A tyrosine on one of the target's strands sat where the starting nanobody's framework, CDR2 and CDR3 all came to rest. The target was a putative tail fibers protein from an unclassified Krylovirinae phage, possibly just one domain of it. Every structure and outcome here was predicted by computer, and none was tested in the lab.

Target sequence: MQLIDAVNTILPALGEHTVTQIDPRHPTVVVILNALQNRLEDALLETWWFNNYDATFYADSEGEIALPDTILTILPQEPGVQAAERNGRAFDLTNRTYKWTPGYALKVRITEKLEFNELPETVARMVMYEGLIHAYSTDIGLEDVLSEWGRKASQAQGQVEAEHLRNRKFSTRKSPRFAKLQRARRL

Starting nanobody: QVQLQESGGGTVQPGGSLKLSCSAAPEIISRIKYMGWFRQAPGQEREFVAGINWDDGSTYYADSVKGRFTISRDNAMNAVYLQMNSVKAEDTAVYYCAALPPRYMIDTDRFWNYWGQGTQVTVSS

Co-folded model of the target and the binder:
Amino acid sequence: MQLIDAVNTILPALGEHTVTQIDPRHPTVVVILNALQNRLEDALLETWWFNNYDATFYADSEGEIALPDTILTILPQEPGVQAAERNGRAFDLTNRTYKWTPGYALKVRITEKLEFNELPETVARMVMYEGLIHAYSTDIGLEDVLSEWGRKASQAQGQVEAEHLRNRKFSTRKSPRFAKLQRARRL
Amino acid sequence: QVQLQESGGGTVQPGGSLKLSCSAAPEIISRIKYMGWFRQAPGQEREFVAGINWDDGSTYYADSVKGRFTISRDNAMNAVYLQMNSVKAEDTAVYYCAALPPRYMIDTDRFWNYWGQGTQVTVSS
Repeated sequence: MQLIDAVNTILPALGEHTVTQIDPRHPTVVVILNALQNRLEDALLETWWFNNYDATFYADSEGEIALPDTILTILPQEPGVQAAERNGRAFDLTNRTYKWTPGYALKVRITEKLEFNELPETVARMVMYEGLIHAYSTDIGLEDVLSEWGRKASQAQGQVEAEHLRNRKFSTRKSPRFAKLQRARRL
Repeated sequence: QVQLQESGGGTVQPGGSLKLSCSAAPEIISRIKYMGWFRQAPGQEREFVAGINWDDGSTYYADSVKGRFTISRDNAMNAVYLQMNSVKAEDTAVYYCAALPPRYMIDTDRFWNYWGQGTQVTVSS
């Protein structure tokens, strides 16, 4: 699902006509984009089959480990190593410093944020329906029509959980759906 | 648009040596900080081999090749080299040159923005 498809599903629910392109100056589109972004960020804080993987980061000659701004969390994999993302870098929580031994290989499990267009279809539907409810509730208020959208959101969430369980069952020691992330980054 | 070009692949005996080369197009040099090598064996995922910082020459190695392979650079020629020594059967793979924009050094291929077409290395007796 593309972001414009989700926006054009939500716009009629808010009493607006659909659009041919996303214009950041359109007031209702801005409300929708903010609602979608909030729901997307909440969804990506959980560990899913598509946004979680192992990686190694290396300290540069100055002892700093820089991290991409797409990383939400890091979890060190080596015993006795404690680190967190701070200010775009890995911070050593044990020694309370940004300085690592130059060339140090920090092995981590990372959780990464994704753009809406990079989501699996089931996840995109969940985020879309939750975003609709959020936008409608903020601008208009609570009404009976929200129960229908609430049911659709719950159904989409159940489909995401089922897909996650299927992928966990088959992705023991193998990489998860890494190719989807790789394709999106190359585009 | 060819931005990275590998050469030097071929067949080598176990315990032997081979040197791979990669040239970078001049137009990408200002946009990268790291260059490196990945490899993909049949039926395997692409894995990191070695990397080098263009600015200070710092080198990084996967555990499986440390002590056997050496990465080097020639900034005047816009090139990196992979000297493969004491090669083993498990080193048989397509070797890819890759380059990474500023800020971080990571072993995960999807973060690398520029890729060569690959060169085959076969270790056989």

Residues are numbered sequentially along each chain, not by an antibody scheme. That tyrosine was the target's Tyr58, and the binder's Phe48, Tyr60 and Met105 packed against it. CDR3 ran alongside the same strand, pairing backbones with the target's Thr56 and Tyr58. Elsewhere, the binder's Asp56 hydrogen-bonded to the target's Ser61, and its Asp63 formed a salt bridge with the target's Lys107. The starting design served as the running best until a trial surpassed it.

Trial 1 changed the binder's Phe111 to Lys and gave a large predicted loss. The phenyl ring had rested against the target's Tyr53 and Pro68, and the variant had no reliable pose from which to read new contacts. Aromatic and proline rings offer nonpolar faces, which probably suited a flat ring better than a flexible, charged chain.

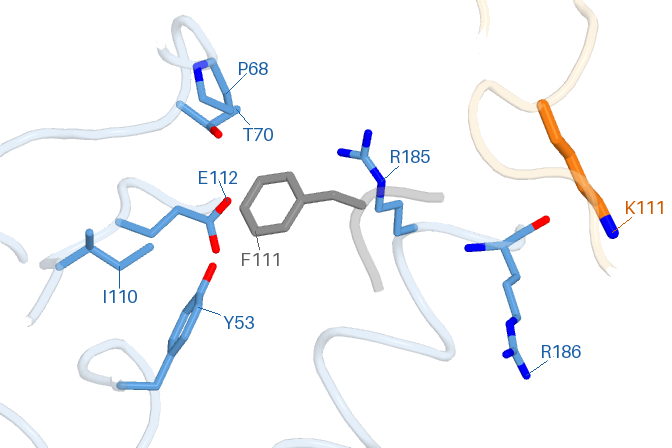
Phe111 to Lys, overlaid on the earlier pose near the target's Tyr53 and Pro68, with the old side chain gray, the new one orange and target residues blue. Only one of the repeated predictions is pictured each time, with dashes for its possible hydrogen bonds; the description keeps to bonds found in a majority of the models.

Trial 2 combined Arg110 to Lys with Phe111 to Ser, and computed binding went down sharply. The binder's Arg110 had packed against and hydrogen-bonded to the target's Tyr53 while forming a salt bridge with its Glu112. Lysine keeps the charge but lacks arginine's flat guanidinium group, and serine offers little packing surface. With no trustworthy pose, neither replacement could be singled out.

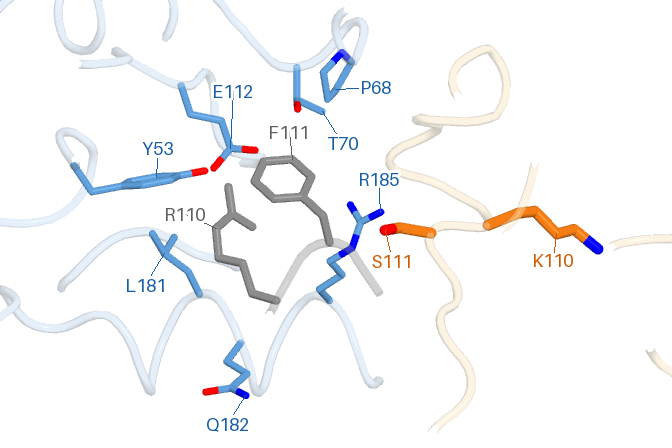
Arg110 to Lys and Phe111 to Ser, overlaid on the earlier pose beside the target's Tyr53, Pro68 and Glu112.

With Asp107 to Tyr, in trial 3, the binder was predicted to bind far more weakly. The aspartate had been closely fitted to the target's Thr56, packing against it and hydrogen-bonding to both its backbone and its side chain. The variant could not be placed with confidence. A bulky ring may have been unable to reproduce that short-range polar fit.

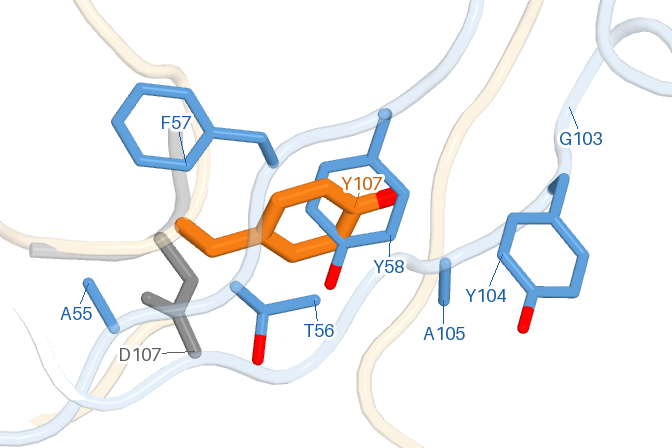
Asp107 to Tyr, overlaid on the earlier pose by the target's Ala55, Thr56 and Tyr58.

Trial 4, Thr108 to Phe, produced a steep predicted loss. The binder's threonine had only grazed the target's Tyr53, Asp54 and Ala55, so it had little contact to give up. No dependable pose emerged, but one plausible reading is that a ring was too big to sit so near the strand.

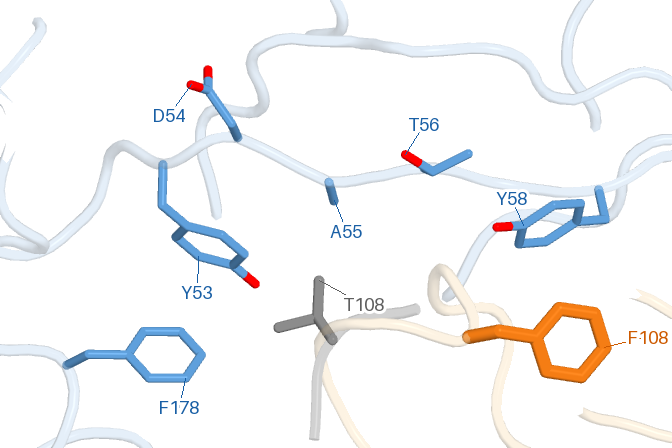
Thr108 to Phe, overlaid on the earlier pose along the target's Tyr53, Asp54 and Ala55.

Computed binding fell a long way in trial 5, which changed Phe111 to Arg. The binder lost the ring that had lain against the target's Tyr53 and Pro68, and its placement became uncertain. Arginine can stack on aromatic rings, but like lysine it brought charge to a patch that seemed to prefer a nonpolar partner.

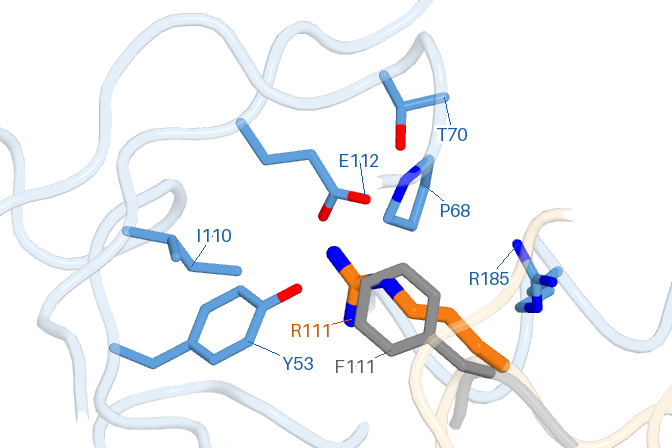
Phe111 to Arg, overlaid on the earlier pose near the target's Tyr53, Pro68 and Glu112.

Trial 6 paired Asp107 to Met with Asn113 to His, for a large predicted loss. The binder's Asn113 had made no lasting contact, whereas methionine removed the carboxylate next to the target's Thr56. That made position 107 the likelier cause, in line with trial 3, though the pose was unresolved and the replacements were not tested separately.

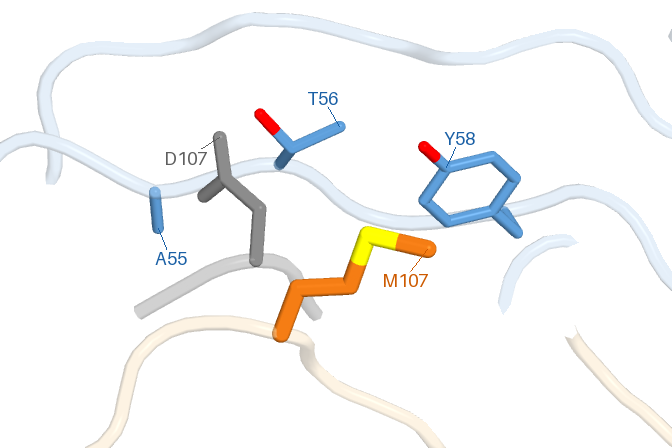
Asp107 to Met, with the target's Ala55, Thr56 and Tyr58.

The variant in trial 7, carrying Arg103 to Tyr and Phe111 to Tyr, was predicted to bind much more weakly. The binder's Arg103 had only brushed the target's Ala66, and tyrosine at 111 added just a hydroxyl to the ring beside the target's Tyr53 and Pro68. That hydroxyl may have fitted poorly, or the arginine may have mattered more than it appeared to. No convincing pose was available to settle the question.

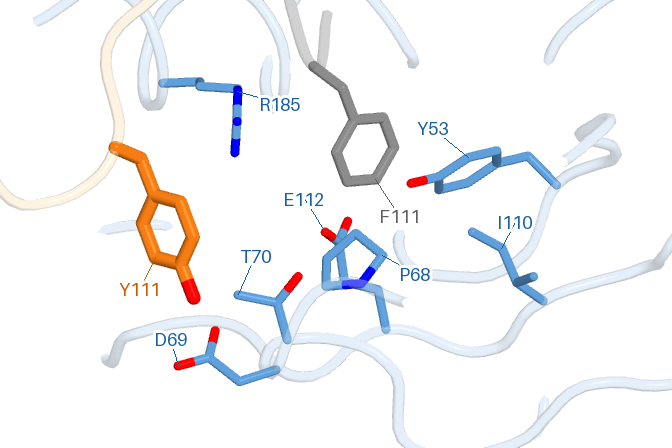
Phe111 to Tyr, overlaid on the earlier pose near the target's Tyr53, Pro68 and Thr70.

Trial 8 changed Ile106 to Thr and gave a predicted gain. Isoleucine had packed against the target's Ala55 and Phe57. Threonine kept the Phe57 contact and added a hydrogen bond to the backbone of the target's Thr56. It is branched like isoleucine but smaller and carries a hydroxyl, which probably suited a spot where a strand's polar backbone lay beside a ring. The binder's Phe111 also picked up the target's Phe57 and Ile110, while its Phe48 lost touch with Tyr58. This design became the running best.

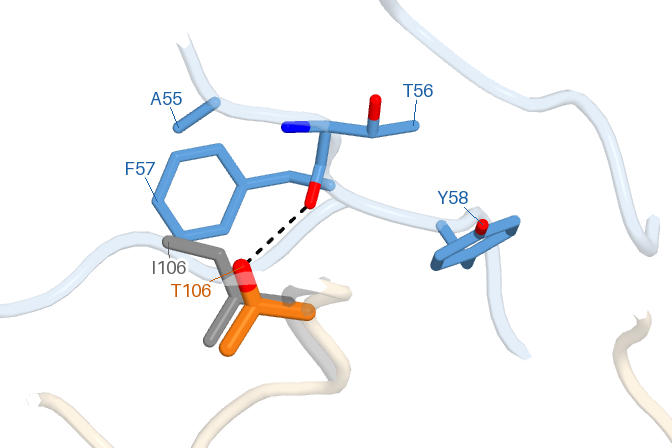
Ile106 to Thr, beside the target's Ala55, Thr56 and Phe57.

In trial 9, Thr106 to Leu together with Phe111 to Leu sent computed binding far down. Leucine at 106 had no hydroxyl to offer the target's Thr56 backbone. At 111 it replaced a ring that by then lay against the target's Phe57, Pro68 and Ile110. The variant found no credible pose, and either replacement could have been responsible.

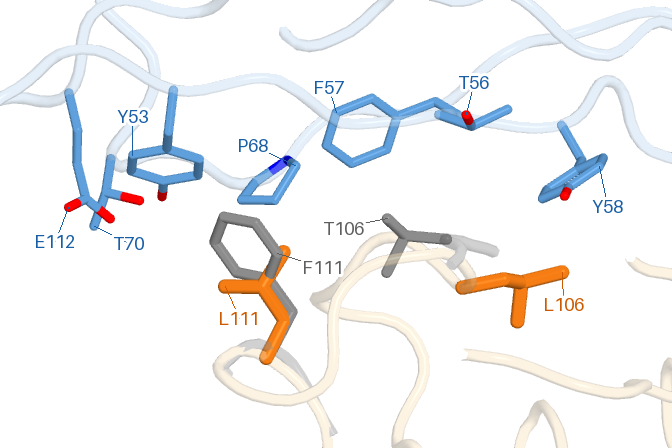
Thr106 to Leu and Phe111 to Leu, overlaid on the earlier pose with the target's Thr56, Phe57 and Pro68.

Trial 10 brought Pro102 to Ala and Thr108 to Val, and the binder was predicted to bind more tightly. Position 102 made no persistent contact before or after. Valine packed against the target's Ala55, which threonine had only skimmed. The binder's Phe48 regained the target's Tyr58 and its Arg103 settled against Ala66, while its Phe111 lost Phe57.

Valine swaps threonine's hydroxyl for a methyl, plausibly a better match for alanine without the bulk of phenylalanine. Removing the proline may also have let the loop adjust, so the credit could not be divided. Both replacements joined Thr106 in the running best.

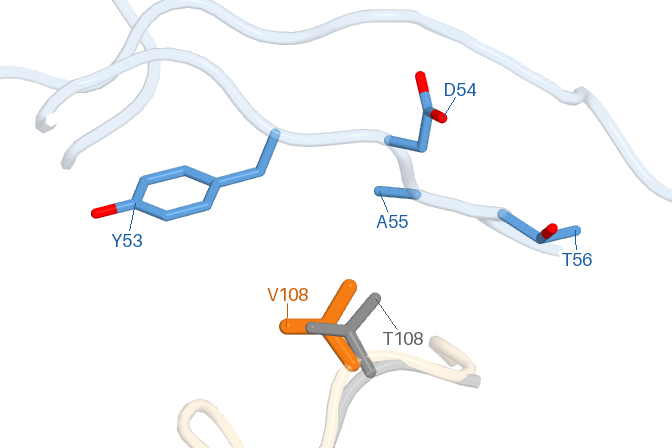
Thr108 to Val, beside the target's Asp54, Ala55 and Thr56.

Trial 11 tried Phe111 to Lys on this updated background, and the result was a heavy predicted loss. The ring had been packing against the target's Pro68 and Ile110, and the lysine variant again lacked a reliable pose. The improvements elsewhere apparently could not make up for a charge on this nonpolar patch.

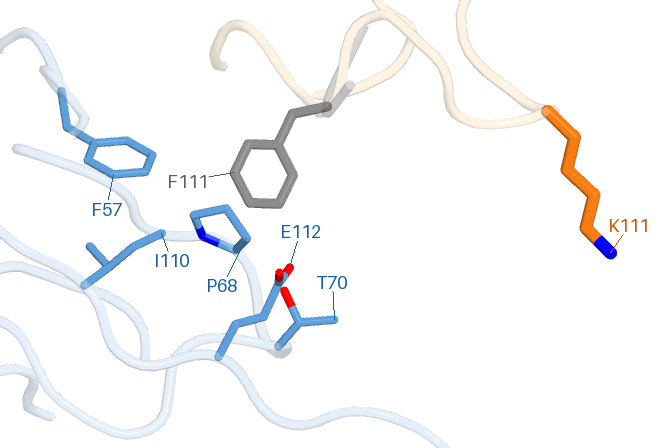
Phe111 to Lys, overlaid on the earlier pose near the target's Pro68 and Ile110.

Computed binding dropped steeply with Tyr104 to Glu and Arg110 to Val in trial 12. The binder's tyrosine had covered the target's Phe57, Ala66, Leu67 and Pro68, an unpromising surface for a carboxylate. Valine could not keep the arginine's salt bridge to the target's Glu112 and had less reach toward its Tyr53. Both replacements may have contributed, but the pose was too uncertain to tell.

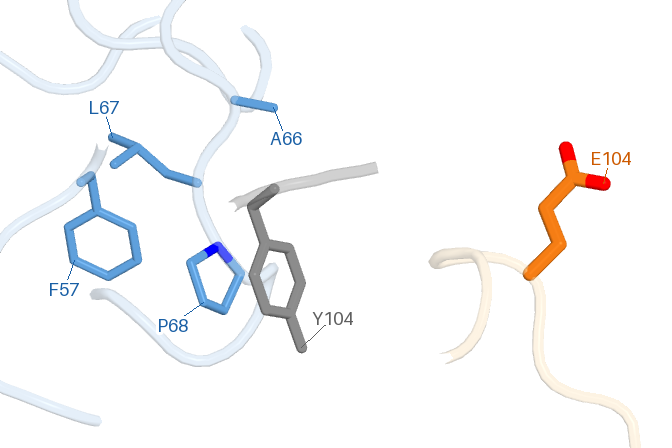
Tyr104 to Glu, overlaid on the earlier pose against the target's Phe57, Ala66, Leu67 and Pro68.

Trial 13 changed Lys33 to Tyr in CDR1 and left predicted binding about the same. Neither side chain held a contact with the target. The binder's Arg103 stopped packing against the target's Ala66, at no evident cost, and the replacement was not kept.

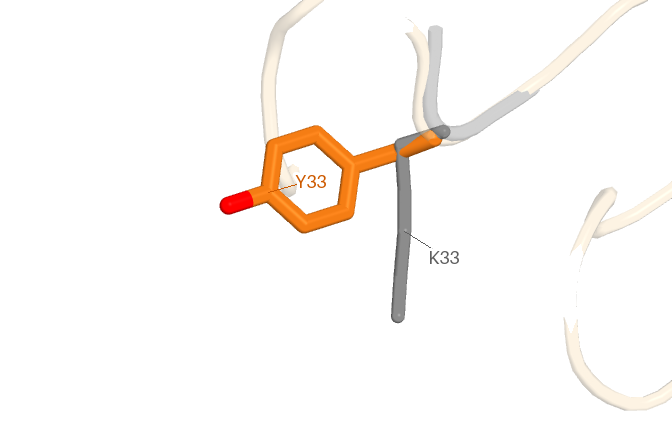
Lys33 to Tyr, with no target residue near enough to be drawn.

For trial 14, Tyr104 to Ile and Thr106 to Trp, the outcome was a large predicted loss. Isoleucine stayed nonpolar but lacked the broad ring that had spanned the target's Phe57 and its Ala66 to Pro68 loop. Tryptophan put a bulky side chain where threonine had hydrogen-bonded to the target's Thr56 backbone. Poor shape at either position was a possible explanation, with no firm pose to distinguish them.

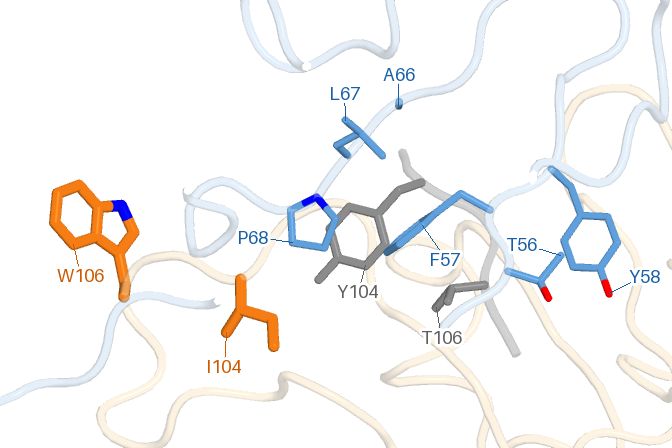
Tyr104 to Ile and Thr106 to Trp, overlaid on the earlier pose with the target's Thr56, Phe57, Ala66 and Pro68.

Leu100 to Ser, in trial 15, made no real difference to computed binding. Although it lay in CDR3, this binder position had no consistent contact with the target as either residue. The running best stayed as it was.

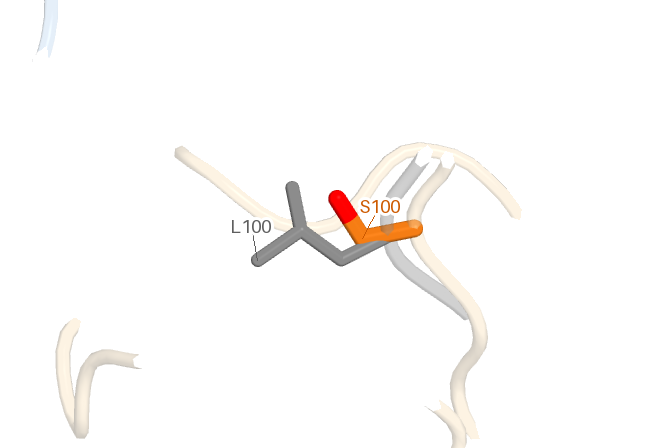
Leu100 to Ser, with no target residue close enough to appear.

The best design overall came from trial 10 and carried Pro102 to Ala, Ile106 to Thr and Thr108 to Val. It was predicted to bind far more tightly than the start, with moderate confidence in the modelled interface.

Final nanobody: QVQLQESGGGTVQPGGSLKLSCSAAPEIISRIKYMGWFRQAPGQEREFVAGINWDDGSTYYADSVKGRFTISRDNAMNAVYLQMNSVKAEDTAVYYCAALPARYMTDVDRFWNYWGQGTQVTVSS

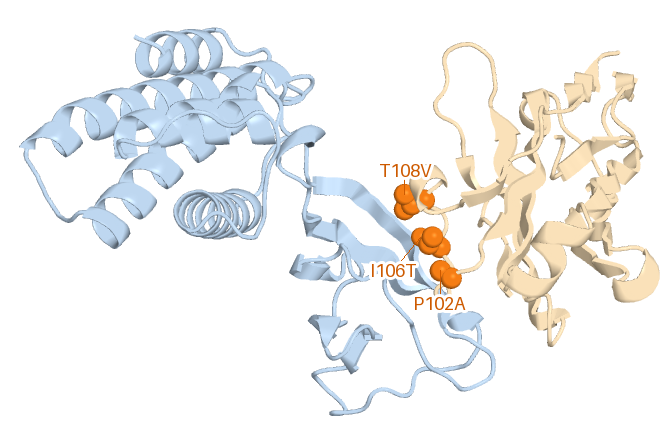
The whole final complex, with the target pale blue, the binder pale orange and the side chains that differ from the start as orange spheres.

Against this target, the predictions favored a CDR3 that lay along the strand from Ala55 to Tyr58, pairing backbones through binder positions 105 and 107. Compact side chains suited that stretch: threonine at 106 for the target's Thr56 backbone and Phe57, aspartate at 107 for Thr56, and valine at 108 for Ala55, though valine was only tested together with Ala102.

On either side, the favored designs kept rings on nonpolar surfaces, with the binder's Tyr104 over the target's Phe57 and Ala66 to Pro68, and its Phe111 against the target's Pro68 and Ile110. They also kept the binder's Arg110 for the target's Tyr53 and Glu112. The evidence for positions 104 and 110 came only from paired replacements, and the framework and CDR2 contacts were never probed directly.

The predictions argued most clearly against positive charge at binder position 111 and bulky rings at 107 or 108. Replacements at 33 and 100, which made no steady contact with the target, offered no computed benefit.